Biochemist: Which surface of the target does this nanobody cover? The target is a Pseudomonadota transporter, or possibly one domain of it.

Target: MIGDANGTIEMNVGTANTLTIPPNSSVAFPISTVINFTQLGAGQTTVTAGVGVTLRNRNGLKTAGQYAMGTLYKRGTDEWVVGGDVSP

Starting nanobody: QVQLQESGGGLVQAGGSLRLSCAASERTSGIIFMGWFRQAPGREREFLAQISRSGSSTYYAESVKDRTTISRDNAKNTVYLEMNNLNADDTGIYFCAATRFLGDYPGSFFQYWGQGTQVTVSS

This is the structural model for those sequences.
């Protein structure tokens, strides 16, 4: 288990960009998977659902600014929750 | 989780070539791209190249595309970087990386990183 470091998605892009959450049929992450993301570049990232994916969010799906951090949580086969430093 | 190990770094003469290898753990299910980055002292980490899981799609940073080749051997879960005509500006730590996420641009959204291998270009 020592070698099982979490992978944080680093978005180092200077212009507006999109992080697409894949359907289970494309990438079968285990249910309860938690993936962090961080906007390193100046460009705002919008989290977007792949085909057939349902995204749940409270505060929006766009990173709130440079160095904003957030989390993707796989709750069901094609259902993810997005949280953290995000905005509408 | 994906574990990545680089090898092939070291001292290289200017005008010469580097050939790096990156071995990935057998836990590569769902990886859609593997790639190479580098970081020179005092500079930000720079994308060099990436290759799809099948090896059919390759992408290169404009600054190095004319002297760089990325390839892979799927039987060995290994990705290779070859770069020719080296100069002092190529000195730095070279990182292998991988991702399960599709980004809008090559080199974006990488998740997993190796420890890096030092390449030093001497005159």
């Amino acid at each position: 288990m020592i070698g099982d470091a979490n992978g944080t998605i680093e978005m180092n892009v200077g212009t507006a960009n999109t992080l697409t959450i894949p359907p289970n049929s494309s990438v079968a992450f285990p249910i309860s998977t938690v993936i962090n993301f961080t906007q390193l570049g100046a460009g705002q990232t919008t989290v977007t659902a792949g085909v057939g994916v349902t995204l749940r969010n409270r505060n929006g799906l766009k990173t709130a600014g440079q160095y904003a951090m957030g989390t993707l949580y796989k709750r069901g086969t094609d259902e993810w929750v997005v949280g953290g430093d995000v905005s509408p | 989780q994906v574990q990545l190990q680089e090898s092939g770094g070291g001292l290289v003469q200017a005008g010469g070539s580097l050939r790096l290898s990156c071995a990935a753990s057998e836990r590569t299910s769902g990886i859609i791209f593997m790639g190479w980055f580098r970081q020179a002292p005092g500079r930000e980490r720079e994308f060099l190249a990436q290759i799809s899981r099948s090896g059919s799609s390759t992408y290169y940073a404009e600054s190095v595309k004319d002297r760089t080749t990325i390839s892979r051997d799927n039987a060995k879960n290994t990705v290779y970087l070859e770069m020719n005509n080296l100069n002092a500006d190529d000195t730095g730590i070279y990182f292998c990386a991988a991702t399960r996420f599709l980004g809008d641009y090559p080199g974006s959204f990488f998740q997993y990183w190796g420890q890096g291998t030092q390449v030093t270009v001497s005159s």

Structural biologist: It covers the strands carrying target I9 to M11 and N17 to I21, plus neighbouring loops, mostly with CDR3. Binder F101 lies against the target's hydrophobic I9, L19, P22, F29, I35 and L72, while binder F109 and F110 form backbone hydrogen bonds with target E10. Numbering is sequential along each chain, not by an antibody scheme. All structures and binding effects here are predicted, so treat them as plausible estimates rather than measurements.

Biochemist: What happens with L102F+D104W+Y105N+Y112E in CDR3?

Structural biologist: It comes out behind the starting design in the prediction. Binder D104 and Y105 originally hydrogen-bond to target T18 and T15, and binder Y112 rests on target G7. The variant cannot be placed reliably, and no single edit can be blamed.

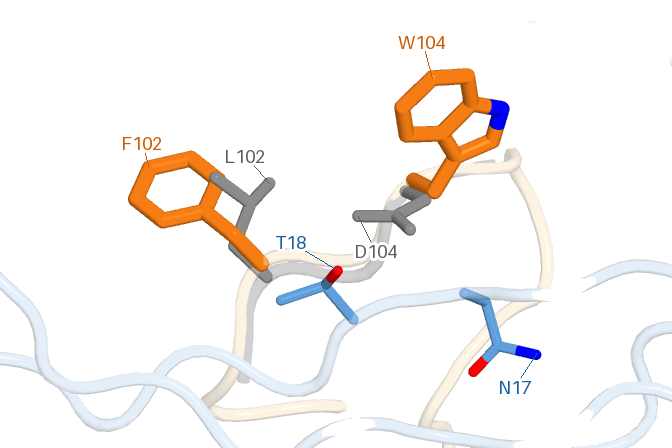
D104W and L102F near target N17 and T18, with the variant laid onto the earlier pose, old side chains gray, new ones orange and target residues blue. In every panel, a dashed line is a polar contact in that particular model; the discussion ignores those that don't recur across predictions.

Biochemist: And D104T+Q111L?

Structural biologist: Predicted binding is weaker. The edits remove the aspartate that bonds to target T18's backbone and the glutamine lying against target G7 and I9. Those polar groups may matter, but no dependable pose shows what replaces them.

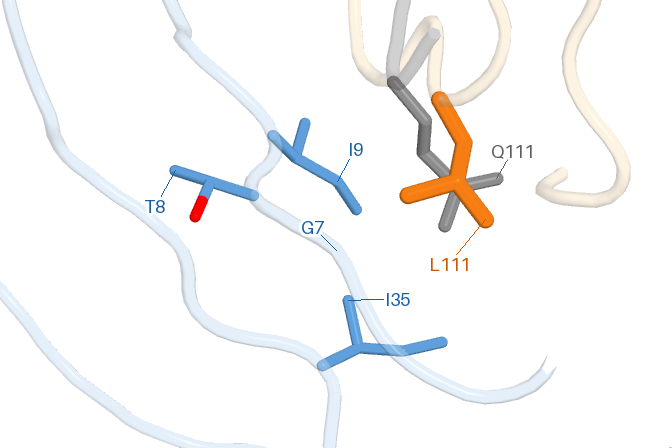
Q111L with target G7, T8, I9 and I35.

Biochemist: How about L102V+Y105D?

Structural biologist: This variant comes out ahead in the prediction and becomes the incumbent, the best design so far. V102 only grazes target T18, much as leucine does, and D105 gives up tyrosine's bond to target T15. Binder Q111 and Y112 gain hydrogen bonds to target N6's backbone, so the benefit may be indirect.

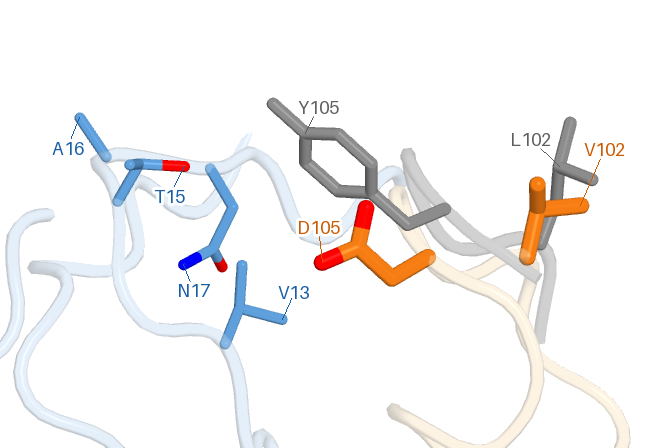
Y105D and L102V with target V13, T15, A16 and N17.

Biochemist: What does G103S do?

Structural biologist: Predicted binding strengthens, and the edit is kept. Neither glycine nor serine holds a steady contact. Binder D105 settles against target V13, but binder D104 and Q111 lose their bonds to target T18 and N6. The contacts don't explain the gain.

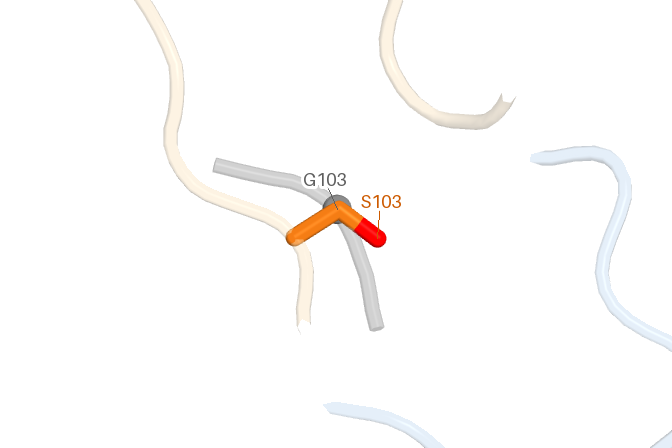
G103S, with no target residue close enough to draw.

Biochemist: What about S108Y+Q111Y?

Structural biologist: It falls far behind in the prediction. Binder S108 skims target E10, N12 and V13, and binder Q111 bonds to target G7's backbone. The tyrosines may be too bulky there, though the variant's placement is too uncertain to tell.

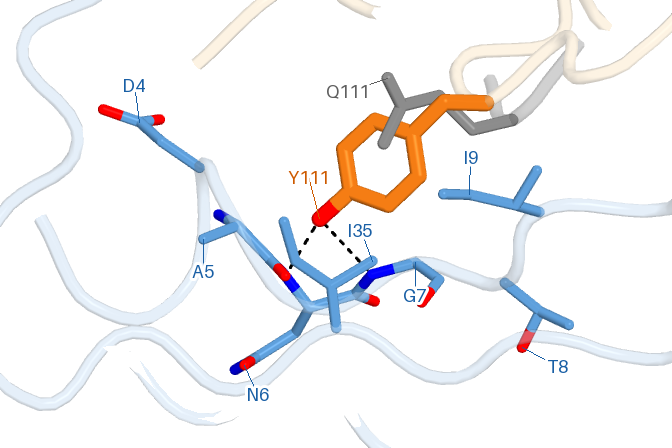
Q111Y with target D4 to I9 and I35.

Biochemist: And S108G+F110I?

Structural biologist: Predicted binding is stronger, making this the incumbent. G108 forms a backbone hydrogen bond with target N12, perhaps because glycine lets the loop approach closely, and I110 keeps the backbone pairing with target E10. E10 loses its salt bridge to binder R45 and its backbone bond to binder F109, but gains a bond from framework W113. Binder R100 also bonds to target N6. Neither edit can claim sole credit.

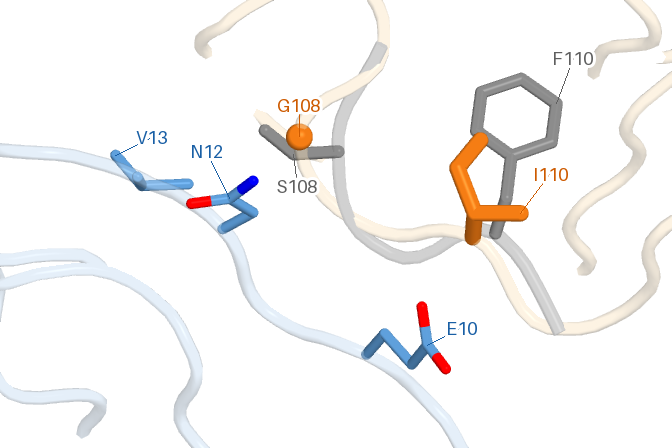
S108G and F110I with target E10, N12 and V13.

Biochemist: How does I32A+I110Y fare?

Structural biologist: The prediction puts it behind. Position 32, in CDR1, has no steady target contact either way. Y110 retains the backbone bond to target E10, but binder W113's bond to E10 disappears, possibly disturbed by the larger ring.

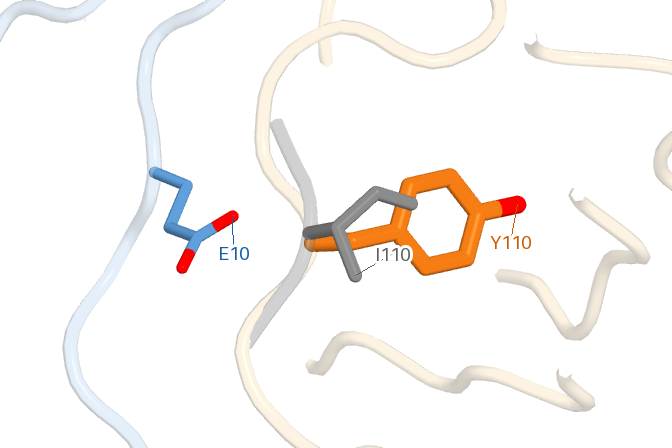
I110Y with target E10.

Biochemist: And D105R+I110Y?

Structural biologist: Predicted binding is much weaker. R105 stays against target V13 and adds a bond to T15, and binder D104 regains target N17 and T18, yet W113 again loses target E10. The charge reversal may be costly, but the contacts don't account for so large a drop.

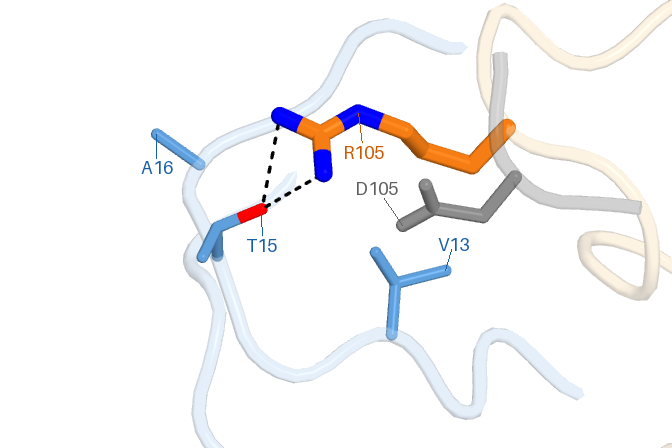
D105R with target V13, T15 and A16.

Biochemist: What about F109A+I110Y?

Structural biologist: It trails the incumbent in the prediction. Binder F109 spreads across target I9, M11, V13 and N17 to L19, whereas alanine reaches only M11. Binder F101 picks up target I21 and L72, but the G108 bond to target N12 goes. So does W113's bond to target E10, as in each I110Y variant so far.

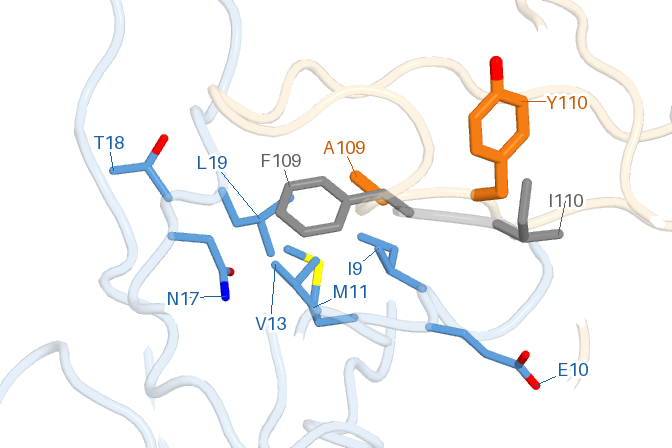
F109A and I110Y with target I9 to M11, V13 and N17 to L19.

Biochemist: What comes of G108K+Q111Y?

Structural biologist: Weaker predicted binding, in a different pose. K108 lacks glycine's backbone bond to target N12 and finds no steady partner. At 111, tyrosine leaves target G7 for V27 and A28, bonding to A28's backbone. These new contacts apparently don't compensate.

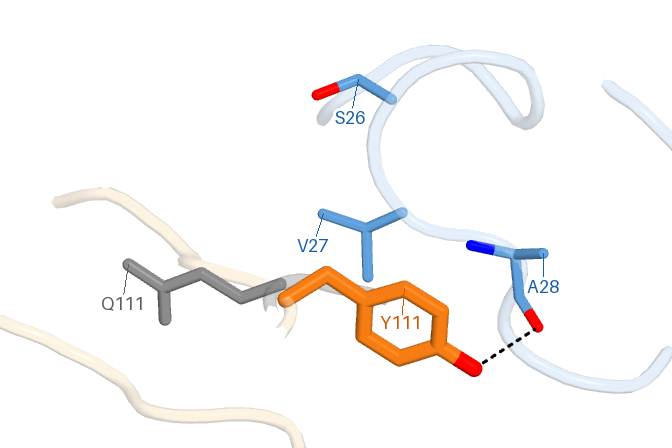
Q111Y with target S26, V27 and A28, the old binder laid onto the new pose.

Biochemist: And G108P alone?

Structural biologist: That comes out behind in the prediction. The pose changes, with proline against target L19 and T20 instead of bonded to N12. Proline restricts the backbone and has no amide hydrogen, which plausibly disrupts this part of the loop.

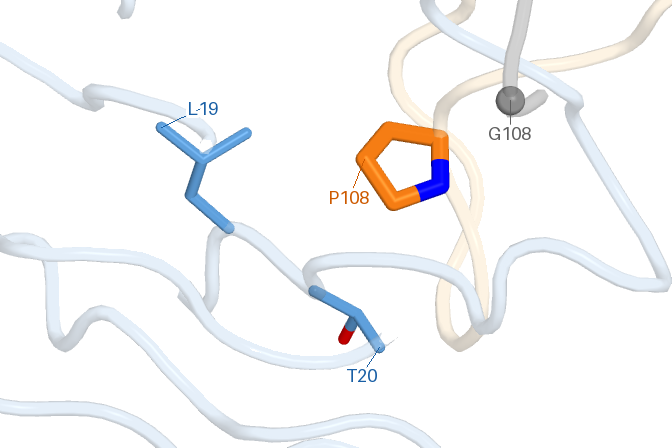
G108P with target L19 and T20, the old binder laid onto the new pose.

Biochemist: How about R27N+G108H?

Structural biologist: Predicted binding drops sharply, and no trustworthy pose emerges. Binder R27, in CDR1, only brushes target D4, so I suspect the histidine. Every variant with something larger than serine at 108 has lost ground, suggesting little room beside target N12.

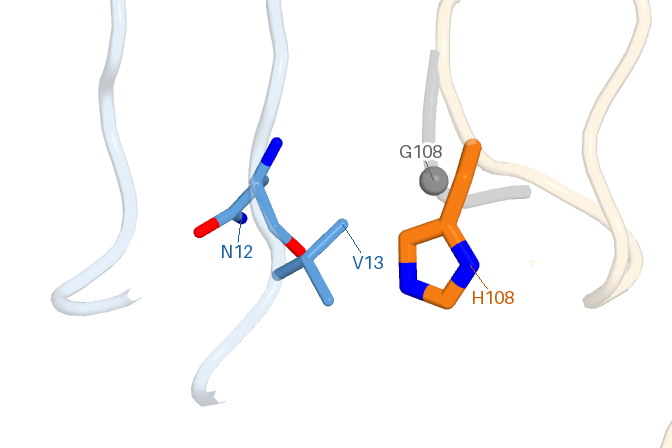
G108H with target N12 and V13.

Biochemist: What about R27L+G30S+F109A+Y112F?

Structural biologist: It moves ahead in the prediction and takes over as incumbent. In CDR1, L27 makes no steady contact and S30 hardly reaches target V27. F112 keeps target G7 but loses N6. A109 again touches only target M11, and the G108 bond to N12 goes, while binder F101 gains target I21 and L72 and binder Q1 meets target A5. Removing the ring at 109 may let F101 settle in, though the edits' contributions cannot be separated.

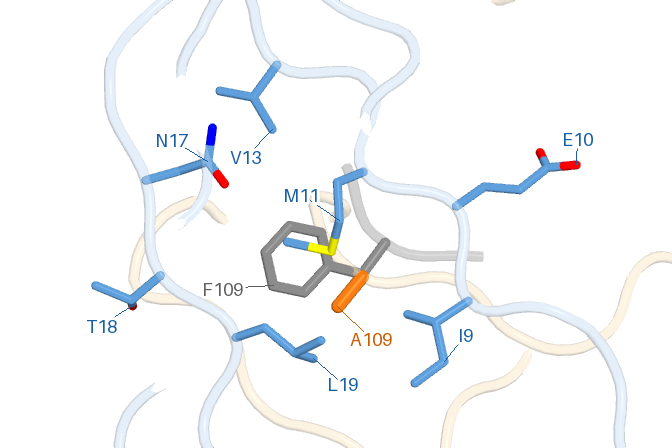
F109A with target I9 to M11, V13 and N17 to L19.

Biochemist: And D104W by itself?

Structural biologist: Predicted binding is far weaker. In the incumbent, binder D104 lies against target N17 and T18, hydrogen-bonding to T18 through both backbone and side chain. The variant has no reliable placement; tryptophan is probably too large for this polar strand edge.

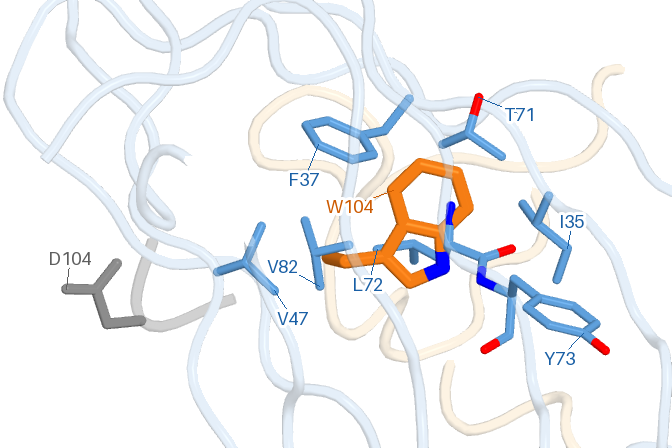
D104W with target I35, F37, V47, T71, L72, Y73 and V82, the variant laid onto the earlier pose.

Biochemist: What does D104T+A109I give?

Structural biologist: A variant well behind in the prediction. I109 adds target L19 to its M11 contact, and binder G108 regains target N12. But T104 touches target T18 without hydrogen-bonding, and binder S103 loses its bond to T18 too. Threonine's branching may spoil that pairing, although isoleucine could share the blame.

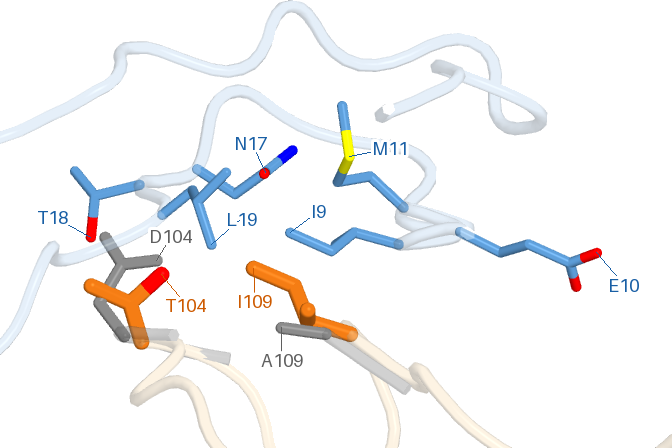
A109I and D104T with target I9 to M11 and N17 to L19.

Biochemist: And D104S?

Structural biologist: Predicted binding is stronger, so serine stays. It gives up aspartate's contact with target N17 but remains hydrogen-bonded to T18, now also backbone to backbone. Binder Q1 and A109 lose target A5 and M11. A small, unbranched polar residue seems to let the backbones pair more closely.

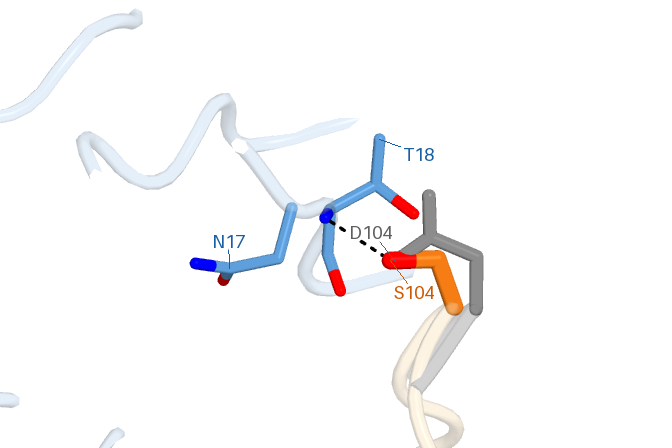
D104S with target N17 and T18.

Biochemist: How does F112L do?

Structural biologist: It comes out behind in the prediction. Binder F112 now lies along target A5, N6 and G7, whereas leucine only glances off D4. A flat ring probably covers that loop better than a branched side chain.

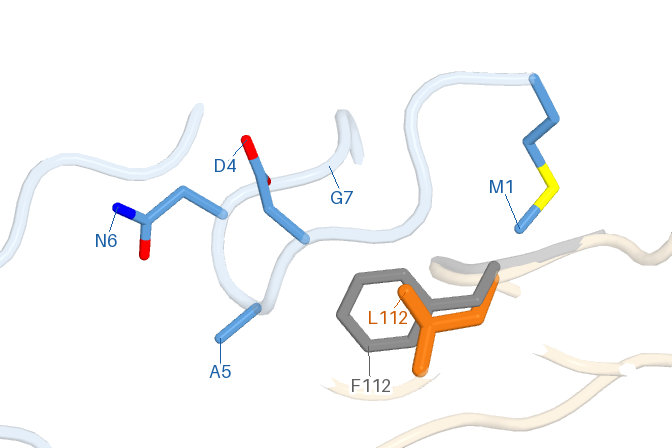
F112L with target M1 and D4 to G7.

Biochemist: Which design is best overall?

Structural biologist: The incumbent carrying R27L+G30S+L102V+G103S+D104S+Y105D+S108G+F109A+F110I+Y112F. It comes out far ahead of the start in the prediction, with a confidently modelled interface.

Final nanobody: QVQLQESGGGLVQAGGSLRLSCAASELTSSIIFMGWFRQAPGREREFLAQISRSGSSTYYAESVKDRTTISRDNAKNTVYLEMNNLNADDTGIYFCAATRFVSSDPGGAIQFWGQGTQVTVSS

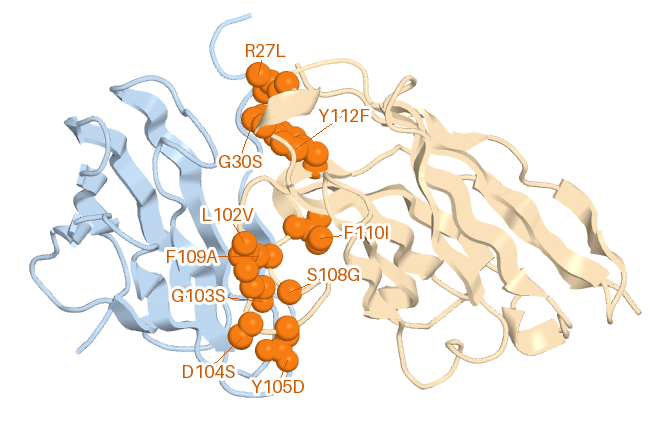
The final complex, target pale blue and binder pale orange, with side chains that differ from the start as orange spheres.

Biochemist: So what does this target want from a binder?

Structural biologist: The predictions favor a CDR3 that pairs with exposed strand backbone: binder V102 with target T20, S104 with T18, and I110 with E10. Binder F101 supplies an aromatic anchor in the hydrophobic patch around target I9, L19 and F29, while binder R100 and W113 hydrogen-bond to target N6 and E10, though those three positions are never varied.

They also favor a small polar residue at binder 104, glycine at 108, and an aromatic ring at 112 over target A5 to G7. Glutamine at 111, bonded to target G7, and aspartate at 105, against target V13, are worth keeping, and alanine can suffice at 109. They disfavor tryptophan at 104 and proline at 108. On the less direct evidence of combined edits, they also disfavor threonine at 104, arginine at 105, large side chains at 108, and tyrosine at 110 or 111.